Side-chain substitutions in a nanobody against a DUF2513 protein

The target, a DUF2513 domain-containing protein from Gammaproteobacteria: MFSIHIEEFFLDCTKILKQLYMSFPMKSNVFVEDISGPDQADEYGLHSDRFQSCFGAMLWLEQERFIKFESTLKQEAIDQATLTSKGLKLMSSICHDQQINVLTEQIHPIIEGLKGLPNIDTLNHIMKHGTSSQLAIAMQHLIHKYSDN

The starting binder, a nanobody (VHH): QVQLQESGGGLVQPGSSLRLSCAASGFAFDNYDMHWVRQAPGKGPEWVSDIWVISGSTNYATSVKGRFSISRDNPSKTLYLQMNSLRPEDSAVYYCAARLSILYSGSYTYEKYRGQGTQVTVSS

Backbone model:
């Protein structure tokens, strides 16, 4: 199983990708506070581990070419962001992953025909009715499937 | 044990440049995101800039963007801050700080370290 920080990483990736999917093809800003919540600087002047790891996820998704953006706004947002063709393909493709299909069969209410819908619909179902561990597993599998093999 | 030692501060006139260094030891420097934070007398700490392991991304506070440049040299385990066009309001103790990159964390609490600081004073 994932450690908590890796589970949070996949949850953050899901939320970032979903926000950009909903705005696609329009470029938009993605604020860390909208994903991981508001944060106050500590005695060092640094954001919390949770906030910084979310910003790190944004940078990682861009490095792995799932998203693109023009710049960062401090350590608080990515500016003019959108999905790449790879990110769009991840979110819009029909889910064929056997492990994800087995996982969704354990999540109530059962959605008839979910297997024939885009991955975004599976992710939304898990976000609404599943656990954070189930969502992280699903996102990990999708990221692996759509990474450069 | 972990050490971060800042150097390169001093007394300079407005418009001058300074280059700060931070020598690191006792931890796997290459795996840490590195930050500069400053604190002026009677004020709280102010984040200045950082450089991330992920993609080498650099970020700056609005007050220094375009004047300051952060960089790192992993072989020498050294962090730098090039400060150009210095202003009196840049006067502060400058600290380097390290935070374990998400790429290398094995726990949900990320190790954080800070040095003892170097004084920068900009006055005519």
């Amino acid at each position: 199983m994932f450690s908590i920080h890796i589970e949070e990483f996949f949850l953050d990736c899901t939320k970032i990708l979903k926000q950009l999917y909903m705005s696609f093809p329009m470029k938009s800003n993605v604020f860390v506070e909208d994903i991981s919540g508001p944060d106050q600087a500590d005695e060092y002047g640094l954001h919390s581990d949770r906030f910084q790891s979310c910003f790190g996820a944004m940078l990682w998704l861009e490095q792995e070419r799932f998203i693109k953006f023009e710049s960062t706004l401090k350590q608080e947002a990515i500016d003019q962001a959108t999905l790449t063709s790879k990110g769009l393909k991840l979110m819009s493709s029909i889910c064929h992953d056997q492990q994800i299909n087995v996982l969704t069969e354990q999540i109530h209410p059962i959605i008839e025909g979910l297997k024939g819908l885009p991955n975004i619909d599976t992710l939304n179902h898990i976000m609404k009715h599943g656990t954070s561990s189930q969502l992280a597993i699903a996102m990990q599998h999708l990221i692996h499937k759509y990474s450069d093999n | 044990q972990v050490q971060l030692q800042e150097s390169g501060g001093g007394l300079v006139q407005p418009g001058s440049s300074l280059r700060l260094s931070c020598a690191a030891s006792g931890f796997a420097f290459d795996n840490y995101d590195m930050h500069w934070v400053r604190q002026a007398p009677g004020k709280g700490p102010e984040w200045v800039s950082d450089i991330w392991v992920i993609s080498g991304s650099t970020n700056y506070a609005t007050s220094v963007k375009g004047r300051f440049s952060i960089s790192r040299d992993n072989p020498s385990k050294t962090l730098y801050l090039q400060m150009n066009s210095l202003r009196p309001e840049d006067s502060a103790v400058y600290y380097c700080a390290a935070r374990l990159s998400i790429l290398y964390s094995g726990s949900y609490t990320y190790e954080k370290y800070r040095g003892q600081g170097t004084q920068v004073t900009v006055s005519s």

Numbering runs sequentially along each chain and follows no antibody scheme. On the target, the site includes a helical surface where polar D49, Q52 and S53 lead into small G56 and A57 and hydrophobic F55, L59 and W60. Target H5, F9 and Q63 are also helical, T72 lies in a strand, and loops supply D42 to S48, K74 and Q75. The nanobody meets this site mainly through its CDR2 and CDR3 loops and its framework.

All structures and outcomes here come from computation, not experiment. Each mutant is made from the incumbent, the best nanobody so far.

1. Problem: G106 in CDR3 only grazes target H5. What follows from G to F at position 106? Solution: The mutant is predicted to bind far more weakly, and the starting design remains the incumbent. No reliable pose emerges, so the new contacts are unknown. A large ring may not fit here, or the loop may need the freedom that a small residue allows.

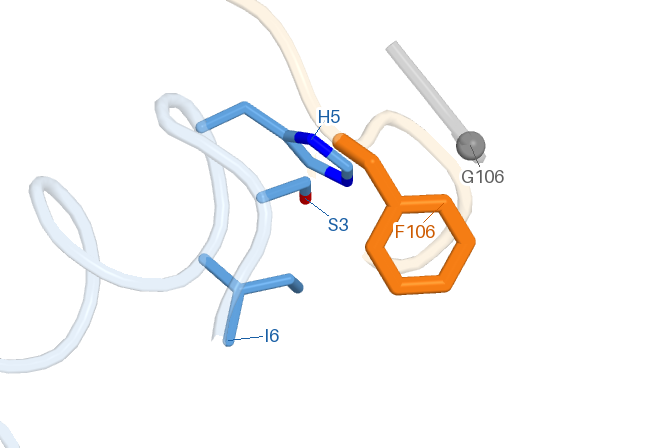
G to F at position 106 near target S3, H5 and I6, with the old residue gray, the new one orange and target residues blue. The close-ups each come from a single predicted structure, whose polar contacts are dashed; the text goes by what most predictions agree on, which may be fewer bonds.

2. Problem: T58 in CDR2 brushes target T72, as G106 does target H5. How does T to K at position 58 fare together with G to S at position 106? Solution: This pair is predicted to bind more tightly and becomes the incumbent. Both new residues still make only glancing contact, while binder I102 gains packing against target G56. Serine may steady CDR3 while adding little bulk, but neither substitution can be credited alone.

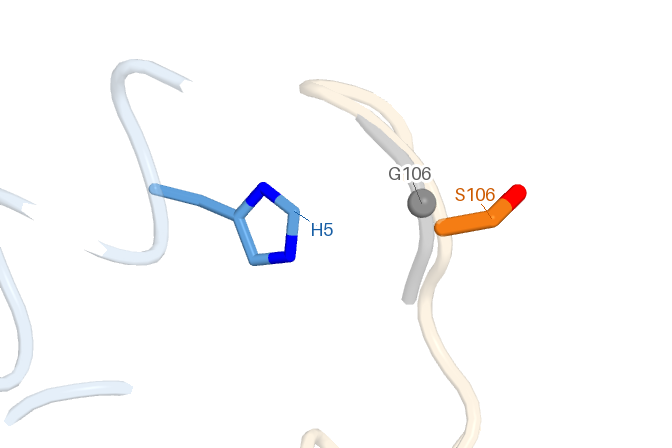
G to S at position 106, beside target H5.

3. Problem: In CDR3, S106 lightly touches target H5, and Y108 skims target H5 and D49. What is the effect of S to N at position 106 with Y to W at position 108? Solution: Predicted binding is far weaker, so the incumbent stays. The complex cannot be modelled with confidence. Both side chains grow and may crowd the loop near target H5, though either could be responsible.

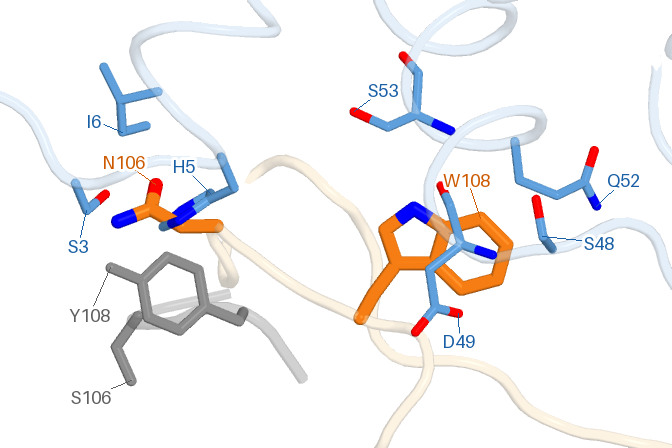
S to N at position 106 and Y to W at position 108, with target H5, D49 and S53.

4. Problem: I54 in CDR2 rests against target G56, L59, W60 and Q63, and S105 in CDR3 hydrogen-bonds through its backbone to target H5. What comes of I to V at position 54 with S to H at position 105? Solution: The mutant is predicted to bind much more weakly and is dropped. Its placement is uncertain. Valine, one carbon smaller, may cover the helix less well, or histidine may displace the CDR3 backbone.

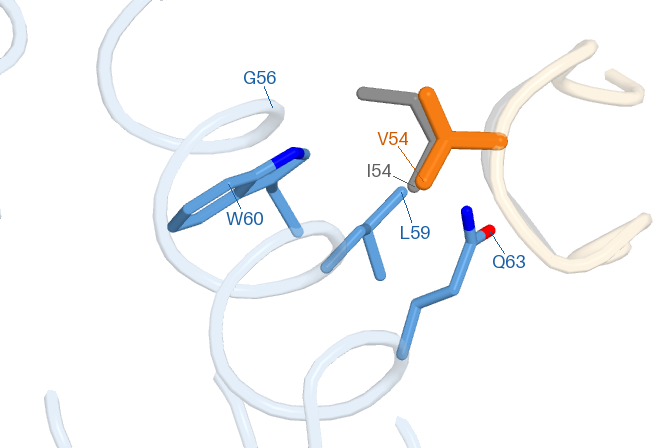
I to V at position 54, with target G56, L59, W60 and Q63.

5. Problem: R99 in CDR3 forms a salt bridge with target D49, hydrogen-bonds to the backbone of target H47 and lies against target Q52. Binder I102 covers target S53 and G56. What happens with R to L at position 99 and I to L at position 102? Solution: The incumbent holds, as the mutant is predicted to bind far more weakly. No dependable pose is found. Leucine cannot supply arginine's charge or side-chain hydrogen bonds, a plausible cause, although the altered branching at 102 may also matter.

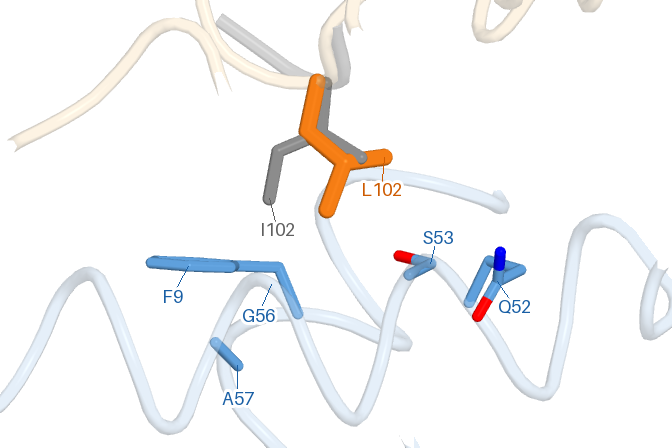
I to L at position 102, with target F9, S53 and G56.

6. Problem: Binder R99 engages target H47, D49 and Q52, while binder S106 just reaches target H5. How does R to V at position 99 do alongside S to T at position 106? Solution: Much weaker binding is predicted, and neither substitution is kept. The new contacts cannot be read reliably. Valine would leave target D49 without this charged partner, and both new residues branch close to the backbone, which could reshape CDR3.

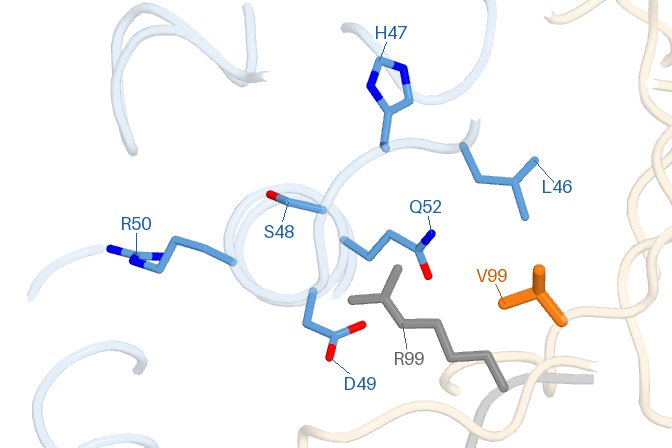
R to V at position 99, with target H47, D49 and Q52.

7. Problem: W52 in CDR2 lies across target Q52, F55, G56 and L59, and Y110 in CDR3 leans on target D49. What results from W to L at position 52 with Y to F at position 110? Solution: This mutant is predicted to bind far more weakly and is set aside. It has no well-defined pose. A glycine in a helix leaves room for a broad ring, which leucine probably cannot replace, but loss of the tyrosine hydroxyl may contribute too.

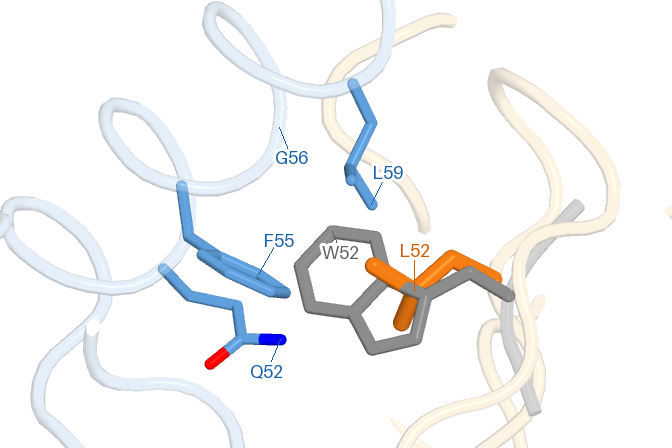
W to L at position 52, with target Q52, F55, G56 and L59.

8. Problem: The backbone of S55 in CDR2 hydrogen-bonds to target Q63, and binder I102 sits on target S53 and G56. What do S to R at position 55 and I to L at position 102 do? Solution: They give far weaker predicted binding, leaving the incumbent in place. No trustworthy pose shows why. Both mutants carrying L102 fare badly, so its shape may suit this surface poorly, but each has another substitution, here a long, charged arginine.

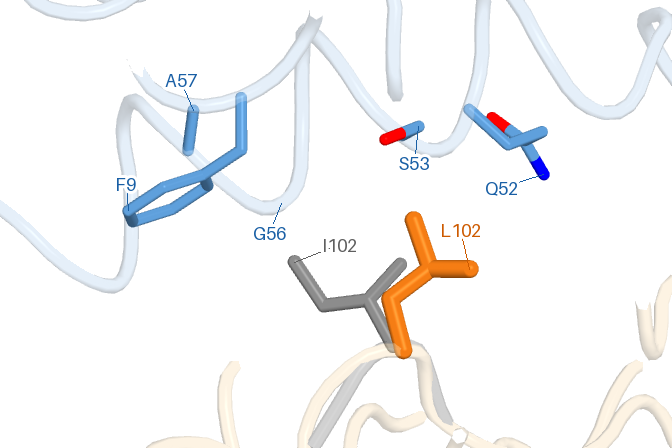
I to L at position 102, with target F9, S53, G56 and A57.

9. Problem: In CDR3, Y108 makes marginal contact with target H5 and D49, and T109 has no lasting contact. What follows from Y to G at position 108 with T to S at position 109? Solution: The mutant is predicted to bind more tightly and takes over as incumbent. The backbone of G108 hydrogen-bonds to target H5, while S109 still has no steady partner. Shedding a little-used ring may let the loop settle closer, though the two substitutions are not tested apart.

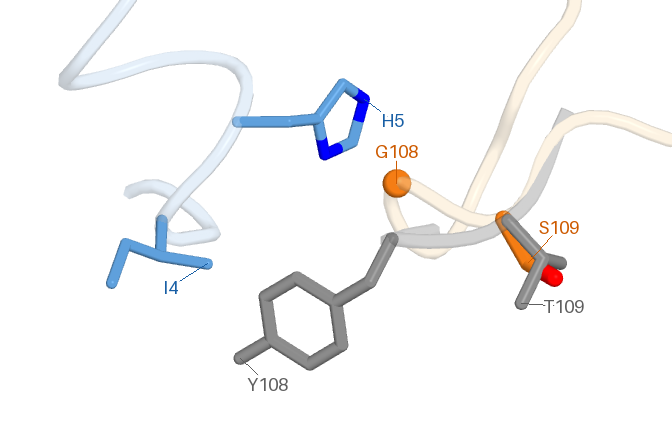
Y to G at position 108 and T to S at position 109, with target I4 and H5.

10. Problem: Binder I102 lies against target S53 and G56. How does I to F at position 102 fare? Solution: Tighter binding is predicted, making this the new incumbent. F102 keeps those contacts and also reaches target F9 and W60, suggesting that its ring spans the small helix residues to meet aromatic neighbours. Binder R99 and the L100 backbone gain hydrogen bonds to target Q52. The backbone bond to target H5 passes from binder S105 to S106, and binder I54 loses contact with target G56.

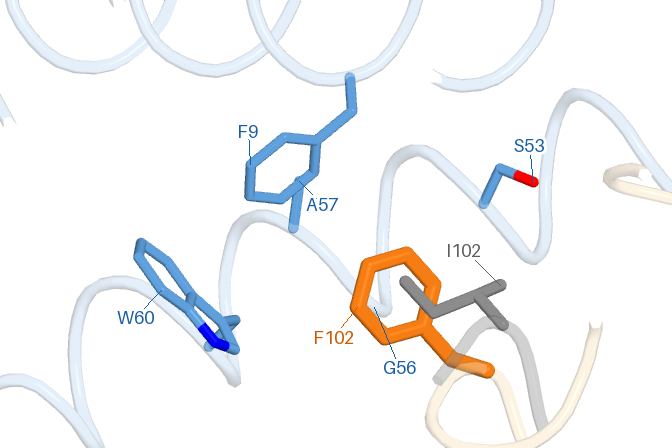
I to F at position 102, with target F9, S53, G56 and W60.

11. Problem: Binder F102 nestles among target F9, S53, G56 and W60, and binder S109 now grazes target D49. What is the effect of F to E at position 102 with S to R at position 109? Solution: The mutant is predicted to bind far more weakly and is discarded. Its pose is unresolved. Putting a carboxylate into a largely nonpolar patch is probably costly, while the share due to R109 is unknown.

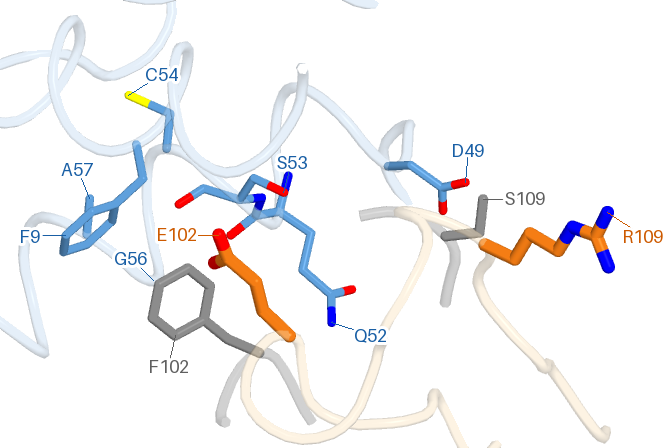
F to E at position 102 and S to R at position 109, with target F9, D49, S53 and G56.

12. Problem: Binder R99 pairs with target D49 and hydrogen-bonds to target Q52 and the H47 backbone. What comes of R to T at position 99? Solution: It is predicted to bind more weakly, so arginine stays. T99 only brushes target L46 and Q52, and binder S106 loses its backbone bond to target H5. This single substitution isolates the value of R99, which likely lies in its reach and positive charge.

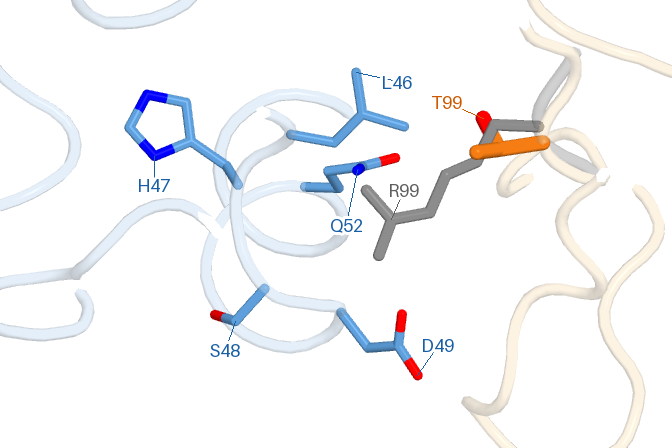
R to T at position 99, with target L46, H47, D49 and Q52.

13. Problem: S57 in CDR2 touches target L59, and binder F102 contacts target F9, S53, G56 and W60. What happens with S to Y at position 57 and F to S at position 102? Solution: Predicted binding is much weaker, and the incumbent stands. Y57 meets target L59 and F69, but S102 makes no stable contact. Binder D50 and G108 gain hydrogen bonds to target Q75 and H5, while binder S106 and Y110 lose theirs to target H5 and D49. Vacating the aromatic patch seems the likeliest cost, though Y57 may share the blame.

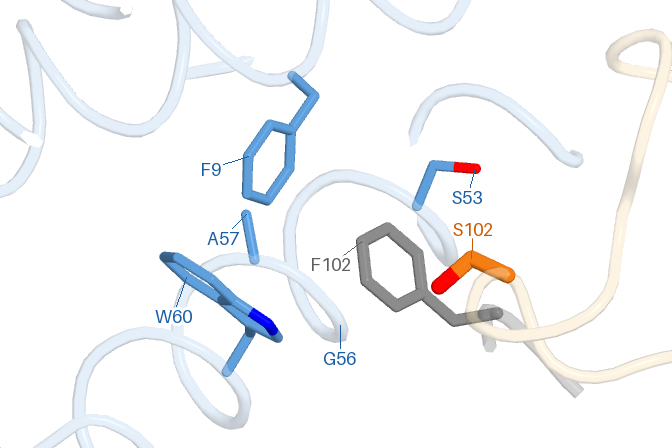
F to S at position 102, with target F9, S53, G56 and W60.

14. Problem: Binder R99 bonds to target H47, D49 and Q52, while binder G108 now only skims target H5, D49 and S53. How does R to Q at position 99 do with G to Y at position 108? Solution: The pair is predicted to bind far more weakly and is not kept. Q99 hydrogen-bonds to target D49 and Q52 but lacks the salt bridge and the H47 bond. Y108 rests on target H5, and binder K112 pairs with target D49. Meanwhile, binder L100 loses its bond to target Q52, and F102 leaves target W60. The lost charge, the restored ring or both may unseat CDR3.

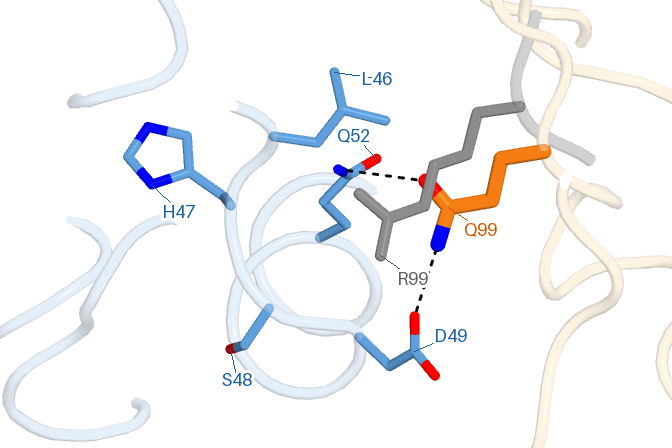
R to Q at position 99, with target H47, D49 and Q52.

15. Problem: S107 in CDR3 has only slight contact with target H5. What results from S to H at position 107? Solution: The mutant is predicted to bind more weakly, and serine is retained. H107 is similarly peripheral, yet binder S106 and Y110 lose their backbone bonds to target H5 and D49, respectively. The larger side chain probably shifts the surrounding loop.

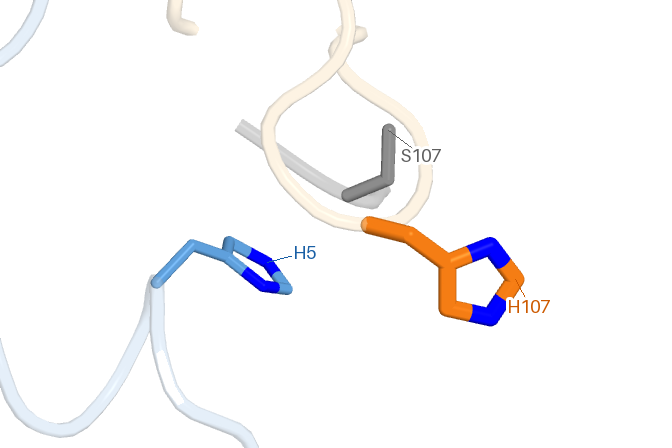
S to H at position 107, beside target H5.

16. Problem: N59 in CDR2 hydrogen-bonds to target T72 and sits against target F55 and K74. Binder R99 links target H47, D49 and Q52. What do N to R at position 59 and R to K at position 99 do? Solution: Far weaker binding is predicted, so the incumbent remains. No convincing pose is obtained. R59 would bring bulk and like charge beside target K74, while lysine keeps arginine's charge without its forked hydrogen-bonding group. Either could explain the loss.

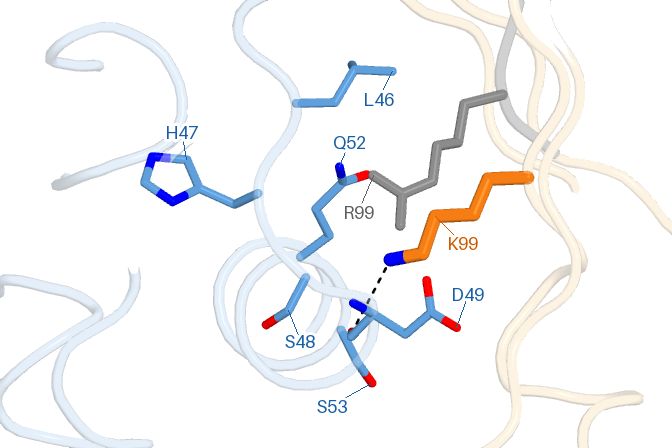
R to K at position 99, with target H47, D49 and Q52.

17. Problem: Binder N59 contacts target F55, T72 and K74, and S101 in CDR3 grazes target Q52. What follows from N to D at position 59 with S to E at position 101? Solution: The mutant is predicted to bind much more weakly and is rejected. It cannot be placed reliably. Aspartate might attract target K74, but it lacks the amide donor that may serve target T72. E101 also adds bulk and negative charge facing the helix that carries target D49. The cause remains open.

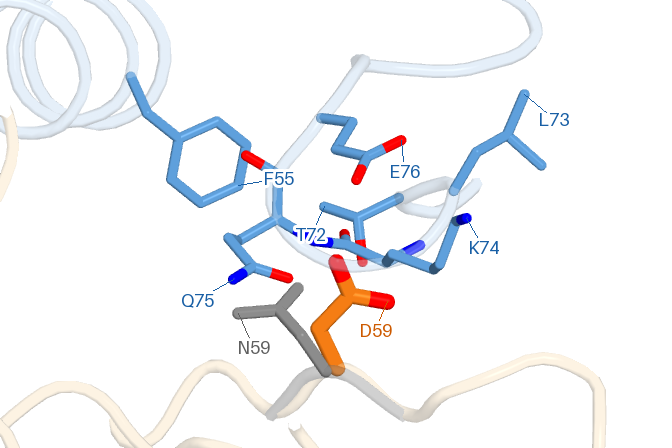
N to D at position 59, with target F55, T72 and K74.

The best design overall is mutant 10, predicted to bind far more tightly than the start, with a confidently modelled interface. It carries T to K at position 58, I to F at position 102, G to S at position 106, Y to G at position 108 and T to S at position 109.

Its sequence: QVQLQESGGGLVQPGSSLRLSCAASGFAFDNYDMHWVRQAPGKGPEWVSDIWVISGSKNYATSVKGRFSISRDNPSKTLYLQMNSLRPEDSAVYYCAARLSFLYSSSGSYEKYRGQGTQVTVSS

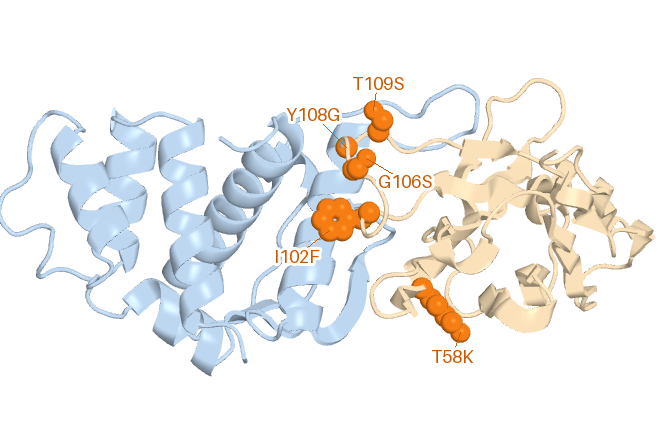
The whole final complex, with the target pale blue, the binder pale orange and the side chains that differ from the start as orange spheres.

Against this target, the predictions most clearly favor two CDR3 side chains, each supported by a single substitution: an aromatic ring at 102 to reach target F9 and W60, and arginine at 99 to engage target H47, D49 and Q52. They also favor small residues from 105 to 109, apparently so that the backbone can approach target H5.

In CDR2, they favor keeping broad W52 and hydrophobic I54 against the helix and a neutral amide at 59 beside target T72, although that evidence comes from paired substitutions. The same caution applies to Y110 in CDR3, which hydrogen-bonds to target D49 and S53. Binder H35, P45, W47, K112 and R114 contact the target's loops but are untested.

The predictions argue against small polar or acidic residues at 102, short or neutral ones at 99, and bulk at 106 to 108, where even a residue with little contact of its own can disturb its neighbours' bonds.